# Minibinder mutations against a MarR family regulator

The target is a MarR family winged helix-turn-helix transcriptional regulator from Pseudomonadota.

Target sequence: MAEHIADPEADRTLTLAGDLRVALGAVIRRLRDQANPGDLTWSQKSVLSRIEREGPATISALARAEGVRPQSMGATVSGLETAGWLHGAPDPNDGRQTVLSLTPACVDMIRA

Starting binder sequence: QSIKEILKEFDKELDEEIEEQEKIGDEGAIEKVLEFLIRLLKKLNDKILEIKKLSMRDIFKVIDFLKEIIKKFINFMEAINQ

Every structure and binding effect described here is a computational prediction, not a measurement.

## Trial 1

The binder changes isoleucine 38 to phenylalanine and lysine 67 to glutamine. Ile38, in helix 2, rests on target Leu16, Asp19 and Leu20. Lys67, in helix 3, hydrogen-bonds to target Ser46 and forms a salt bridge with target Glu66.

The double substitution greatly reduces predicted affinity, so the starting design remains the reference, the best design so far. No reliable bound arrangement emerges. Crowding by the ring or loss of the lysine's polar contacts could be responsible.

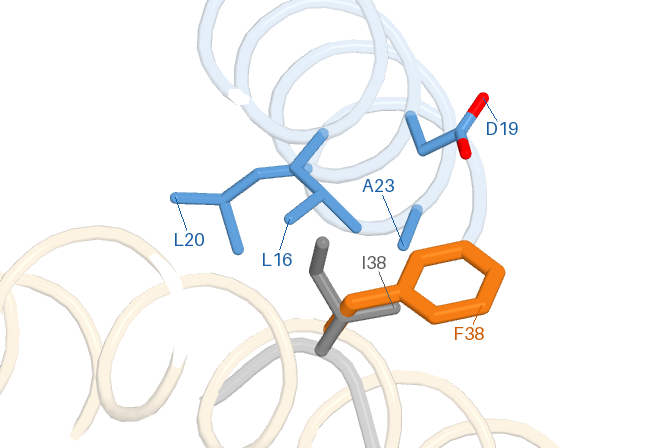
Isoleucine 38 (gray) to phenylalanine (orange), with target Leu16, Asp19, Leu20 and Ala23 in blue. Each close-up shows one of several predicted models, with close polar atoms joined by dashes; the discussion ignores those that don't recur across predictions.

## Trial 2

The mutation is phenylalanine 60 to glutamate, in binder helix 3. The ring lies against target Lys45, Leu48, Ser49 and Ile110.

Carrying glutamate, the binder is predicted to be severely impaired relative to the reference, which stays. The complex becomes uncertain, probably because a charged group cannot replace the ring's nonpolar packing.

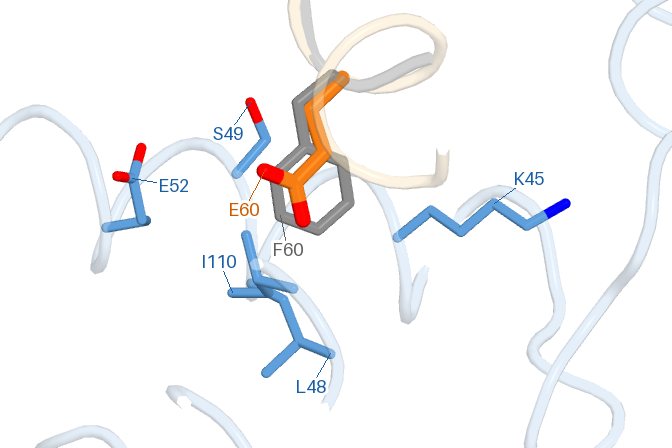
Phenylalanine 60 to glutamate, overlaid on the earlier pose, with target Lys45, Leu48, Ser49 and Ile110.

## Trial 3

Binder helix 2 changes leucine 37 to proline and asparagine 45 to aspartate. Leu37 has no lasting target contact, while Asn45 touches target Ala26 and hydrogen-bonds to target Arg30.

Here the pair raises predicted binding, and the variant becomes the reference. Asp45 forms a salt bridge with target Arg30, and Pro37 grazes target Leu20. Binder Glu31 also trades its hydrogen bond to target Thr13 for a salt bridge with target Arg12. Better charge pairing may explain the gain, although proline could also reshape the helix, and neither mutation is tested alone.

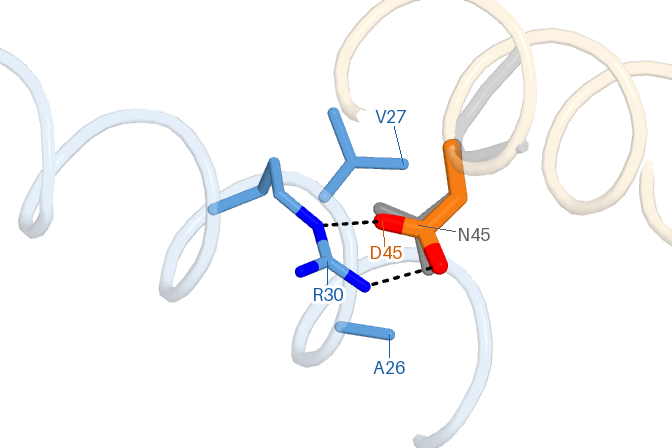
Asparagine 45 to aspartate, with target Ala26, Val27 and Arg30.

## Trial 4

The binder changes lysine 67 to alanine. The lysine bonds with target Ser46 and Glu66, close to the like charge of target Arg50.

The substitution sharply reduces predicted affinity and is dropped. The binder has no dependable placement, suggesting that the lysine's reach and polar contacts outweigh any repulsion.

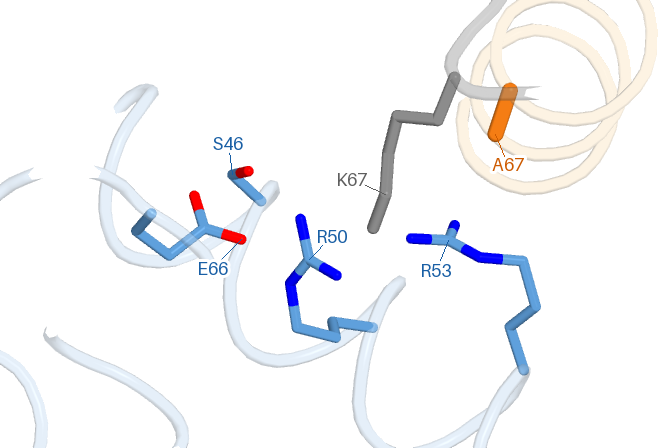
Lysine 67 to alanine, with target Ser46, Arg50, Arg53 and Glu66.

## Trial 5

The binder mutations are glutamate 27 to arginine and lysine 67 to glutamine. Glu27, in helix 2, only brushes target Glu9, while Lys67 engages target Ser46 and Glu66.

Carrying both, the binder is greatly impaired in modelled binding, and the reference stands. No clear complex forms. Given trial 4, losing the lysine is a plausible cause, though Arg27 may contribute.

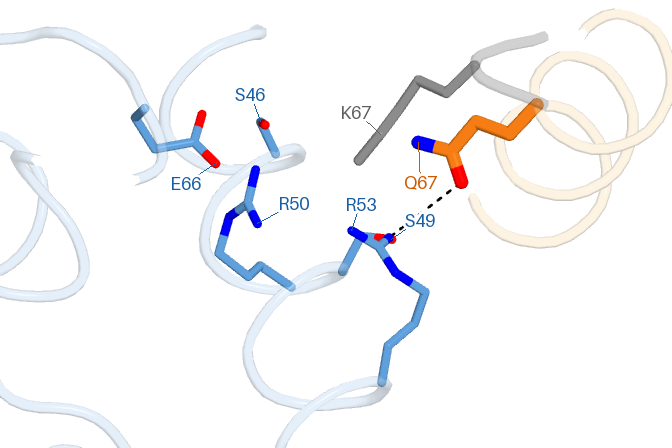
Lysine 67 to glutamine, with target Ser46, Arg50 and Glu66.

## Trial 6

The binder changes glutamate 31 to asparagine and leucine 66 to isoleucine. Glu31, in helix 2, pairs with target Arg12 and touches target Leu16. Leu66, in helix 3, meets target Leu24 and Val27.

Here the mutations lower predicted binding and are not kept. Asn31 hydrogen-bonds to target Glu9 and Thr13 but cannot form the salt bridge, and Ile66 exchanges target Leu24 for Trp42. The new contacts apparently fail to repay those lost.

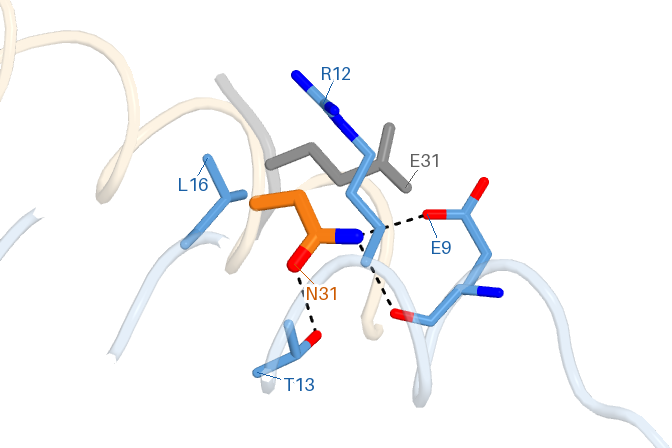
Glutamate 31 to asparagine, with target Glu9, Arg12, Thr13 and Leu16.

## Trial 7

The binder changes phenylalanine 60 to arginine, replacing the ring held among target Lys45, Leu48, Ser49 and Ile110.

The substitution strongly reduces computed affinity and is discarded. As with glutamate, no trustworthy pose results, so this site seems to prefer nonpolar packing to a charge of either sign.

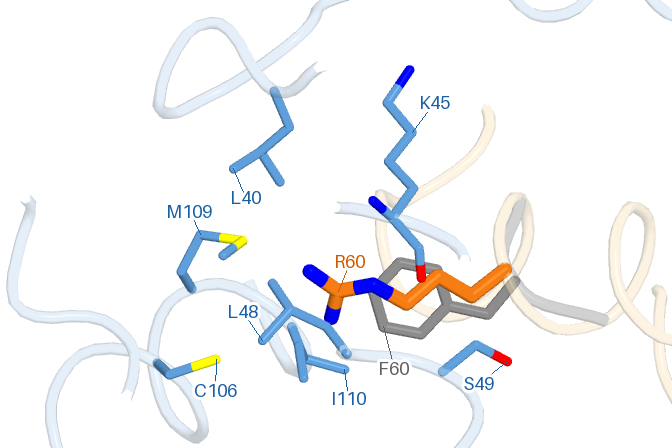
Phenylalanine 60 to arginine, overlaid on the earlier pose, with target Lys45, Leu48, Ser49 and Ile110.

## Trial 8

The mutation is leucine 34 to arginine, in binder helix 2. The leucine leans on target Leu16.

Carrying arginine, the binder is predicted to bind far more weakly than the reference, which is retained. Its position on the target is unresolved. Burying a charge against a nonpolar patch is the likely cost.

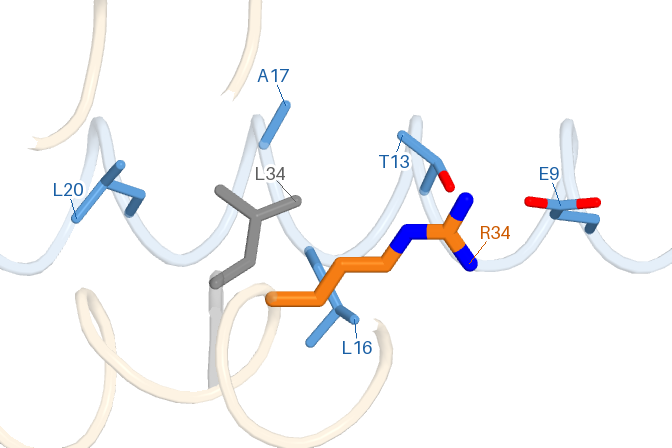
Leucine 34 to arginine, overlaid on the earlier pose, with target Thr13, Leu16, Ala17 and Leu20.

## Trial 9

Binder helix 3 changes isoleucine 63 to methionine. The isoleucine contacts target Trp42 and Lys45.

Here the mutation raises predicted binding and joins the reference. Met63 keeps those partners and also reaches target Ser46. Elsewhere, binder Pro37, Met56 and Leu66 gain packing against target Leu20, Lys45 and Ile28, respectively. The longer, unbranched side chain may let both helices settle more closely.

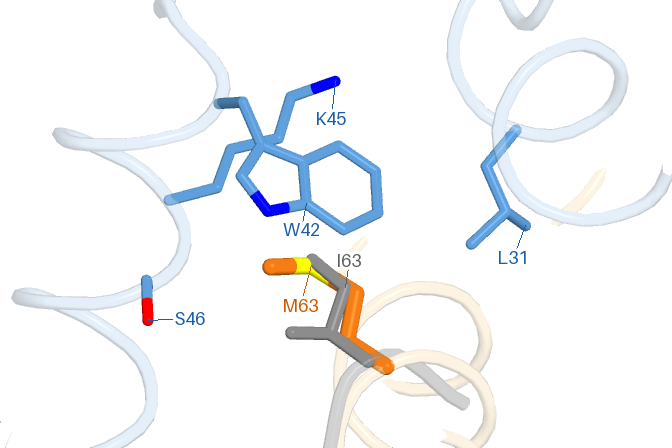
Isoleucine 63 to methionine, with target Leu31, Trp42, Lys45 and Ser46.

## Trial 10

Binder helix 3 changes valine 62 to threonine and isoleucine 69 to methionine. Val62 touches target Leu31, whereas Ile69 has no consistent target partner.

The double substitution greatly reduces predicted affinity and is dropped. Thr62 still meets target Leu31 and Met69 gains no stable contact, but some packing elsewhere disappears, including binder Leu66 against target Ile28. A hydroxyl beside leucine may be unfavorable, though the contacts do not explain so large a loss.

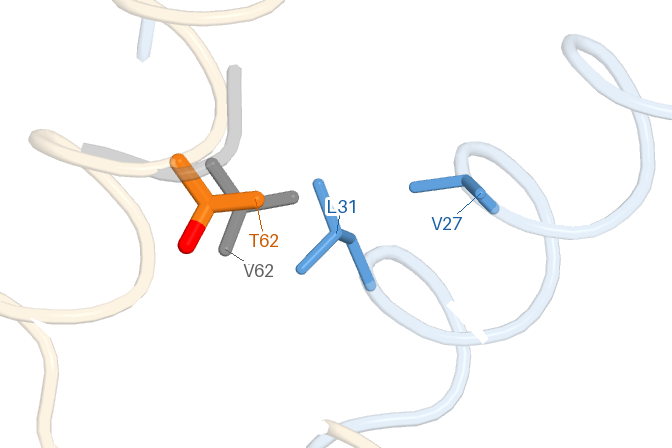
Valine 62 to threonine, with target Val27 and Leu31.

## Trial 11

Binder helix 2 changes leucine 41 to alanine and leucine 49 to lysine. Leu41 covers target Ala23, Leu24 and Val27, and Leu49 lies along target Arg30.

Carrying both, the binder is impaired in predicted binding, and the reference holds. Ala41 reaches only target Ala23, while Lys49 puts a positive charge beside target Arg30. Lost packing and repulsion could each contribute.

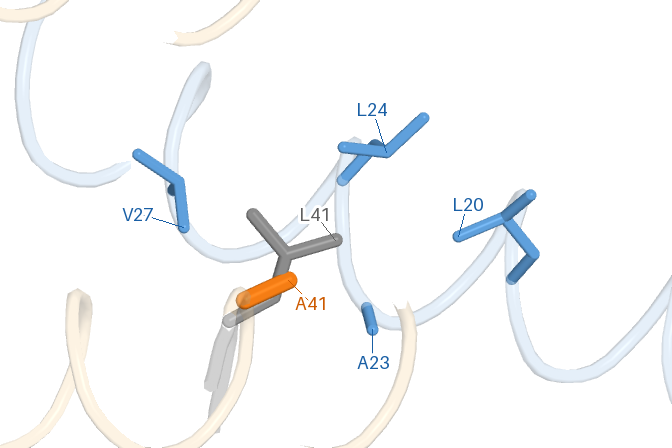
Leucine 41 to alanine, with target Leu20, Ala23, Leu24 and Val27.

## Trial 12

The binder mutations are leucine 41 to tyrosine and lysine 67 to glutamate. Leu41 sits on target Ala23, Leu24 and Val27. In the current reference, Lys67 hydrogen-bonds to target Ser46 near target Arg50.

Here the pair lowers computed binding steeply and is rejected. No convincing complex remains. Tyrosine may be too bulky, and glutamate may be repelled by target Glu66 despite the nearby arginine.

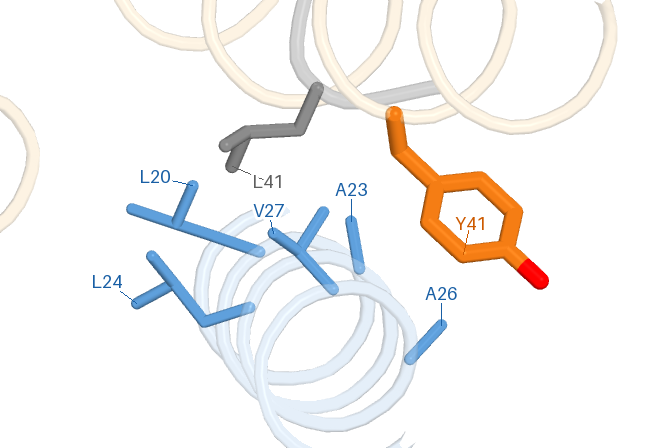
Leucine 41 to tyrosine, overlaid on the earlier pose, with target Ala23, Leu24 and Val27.

## Trial 13

The binder changes phenylalanine 60 to tyrosine, adding a hydroxyl to the ring that contacts target Lys45, Leu48, Ser49 and Ile110.

The substitution drastically reduces predicted affinity and is not kept. Even this small addition leaves the binding mode uncertain, suggesting a snug site with little tolerance for polar groups.

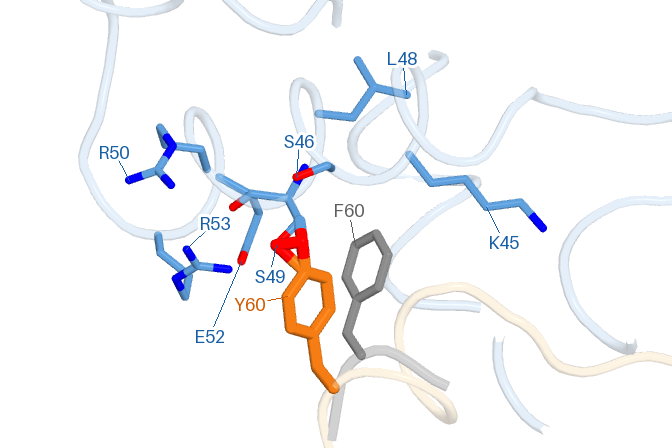
Phenylalanine 60 to tyrosine, with target Lys45, Leu48, Ser49 and Glu52.

## Trial 14

The binder changes isoleucine 38 to valine and valine 62 to threonine. Ile38 touches target Leu16, Asp19 and Leu20, and Val62 touches target Leu31.

Carrying both, the binder is heavily impaired in modelled binding, so the reference is unchanged. Val38 no longer reaches target Leu16, while Thr62 keeps its partner. Reduced packing may matter, but the threonine, shared with trial 10, is also suspect.

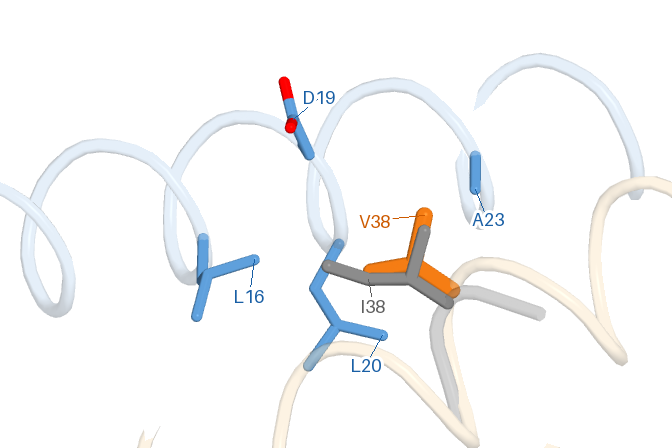
Isoleucine 38 to valine, with target Leu16, Asp19, Leu20 and Ala23.

## Trial 15

The binder mutations are leucine 66 to tyrosine and lysine 67 to arginine. Leu66 nestles against target Leu24, Val27 and Ile28, and Lys67 hydrogen-bonds to target Ser46.

Here the mutations lower predicted binding severely and are dropped. The binder cannot be placed reliably. Tyrosine may overfill the nonpolar patch, or arginine may keep the charge without matching lysine's geometry.

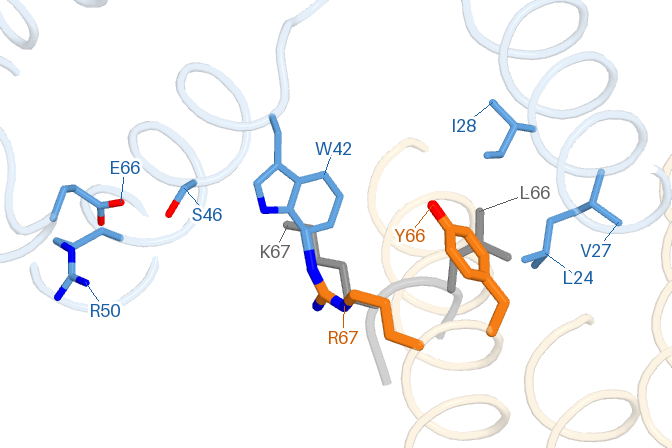
Leucine 66 to tyrosine and lysine 67 to arginine, with target Leu24, Val27, Ile28, Ser46 and Glu66.

## Trial 16

The binder changes phenylalanine 60 to leucine and isoleucine 69 to methionine. Phe60 contacts target Lys45, Leu48, Ser49 and Ile110, while Ile69 makes no persistent target contact.

The double substitution greatly reduces computed affinity and is discarded. Leu60 loses target Leu48 but keeps the other partners, and Met69 finds none. Leucine probably underfills the site, although the methionine, also present in trial 10, could share responsibility.

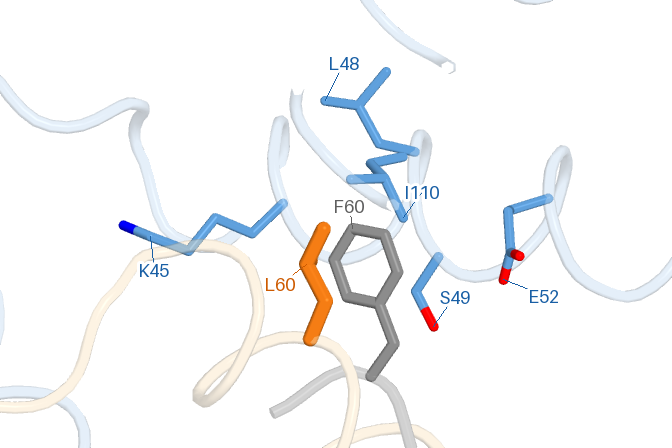
Phenylalanine 60 to leucine, with target Lys45, Leu48, Ser49 and Ile110.

## Trial 17

Binder helix 3 changes arginine 57 to histidine and methionine 63 to leucine. Arg57 forms a salt bridge with target Glu52 and lies against target Arg111. Met63 spans target Trp42, Lys45 and Ser46.

Carrying both, the binder is predicted to be far weaker than the reference, which stays. His57 touches target Ile110 and makes a backbone hydrogen bond with it, but the salt bridge is gone. Leu63 gains target Leu31 and loses target Ser46. Either mutation could account for the decline.

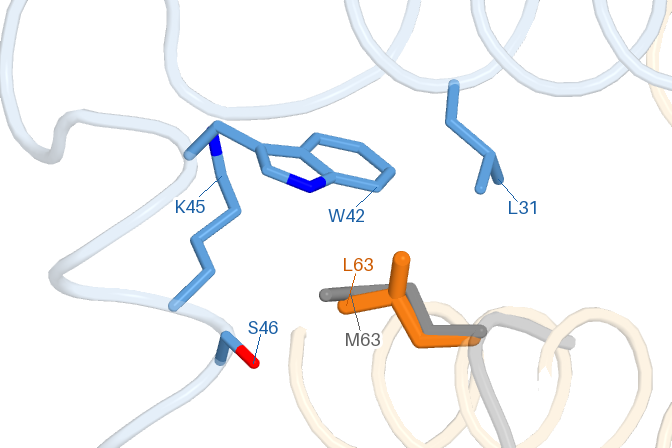
Methionine 63 to leucine, with target Leu31, Trp42, Lys45 and Ser46.

## Final design and target preferences

The best design carries leucine 37 to proline, asparagine 45 to aspartate and isoleucine 63 to methionine. It is predicted to bind far better than the starting design, with a confidently modelled interface.

Final binder sequence: QSIKEILKEFDKELDEEIEEQEKIGDEGAIEKVLEFPIRLLKKLDDKILEIKKLSMRDIFKVMDFLKEIIKKFINFMEAINQ

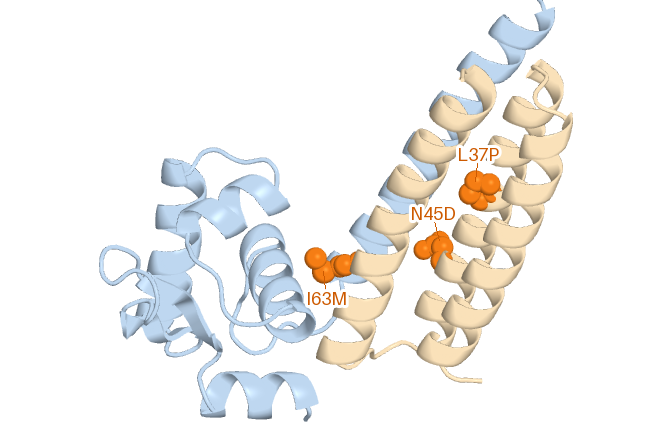
The final complex, with the target pale blue, the binder pale orange and side chains that differ from the start as orange spheres.

On binder helix 2, the predictions favor aliphatic side chains at Leu34, Ile38 and Leu41, facing the target surface from Leu16 to Val27. Acidic Glu31 and Asp45 flank them and pair with target Arg12 and Arg30. Apart from Leu34, the evidence for these positions comes from paired mutations.

On binder helix 3, the clearest preferences are phenylalanine at 60, flexible methionine at 63 and lysine at 67, all against the target stretch from Trp42 to Ser49. Paired mutations more tentatively support nonpolar Val62 and Leu66, along with Arg57 opposite target Glu52.

The predictions argue against a charge or hydroxyl at binder position 60, arginine at 34 and shortening Lys67. With less certainty, they also disfavor resizing the aliphatic side chains at 38, 41 and 66, or placing a positive charge beside target Arg30.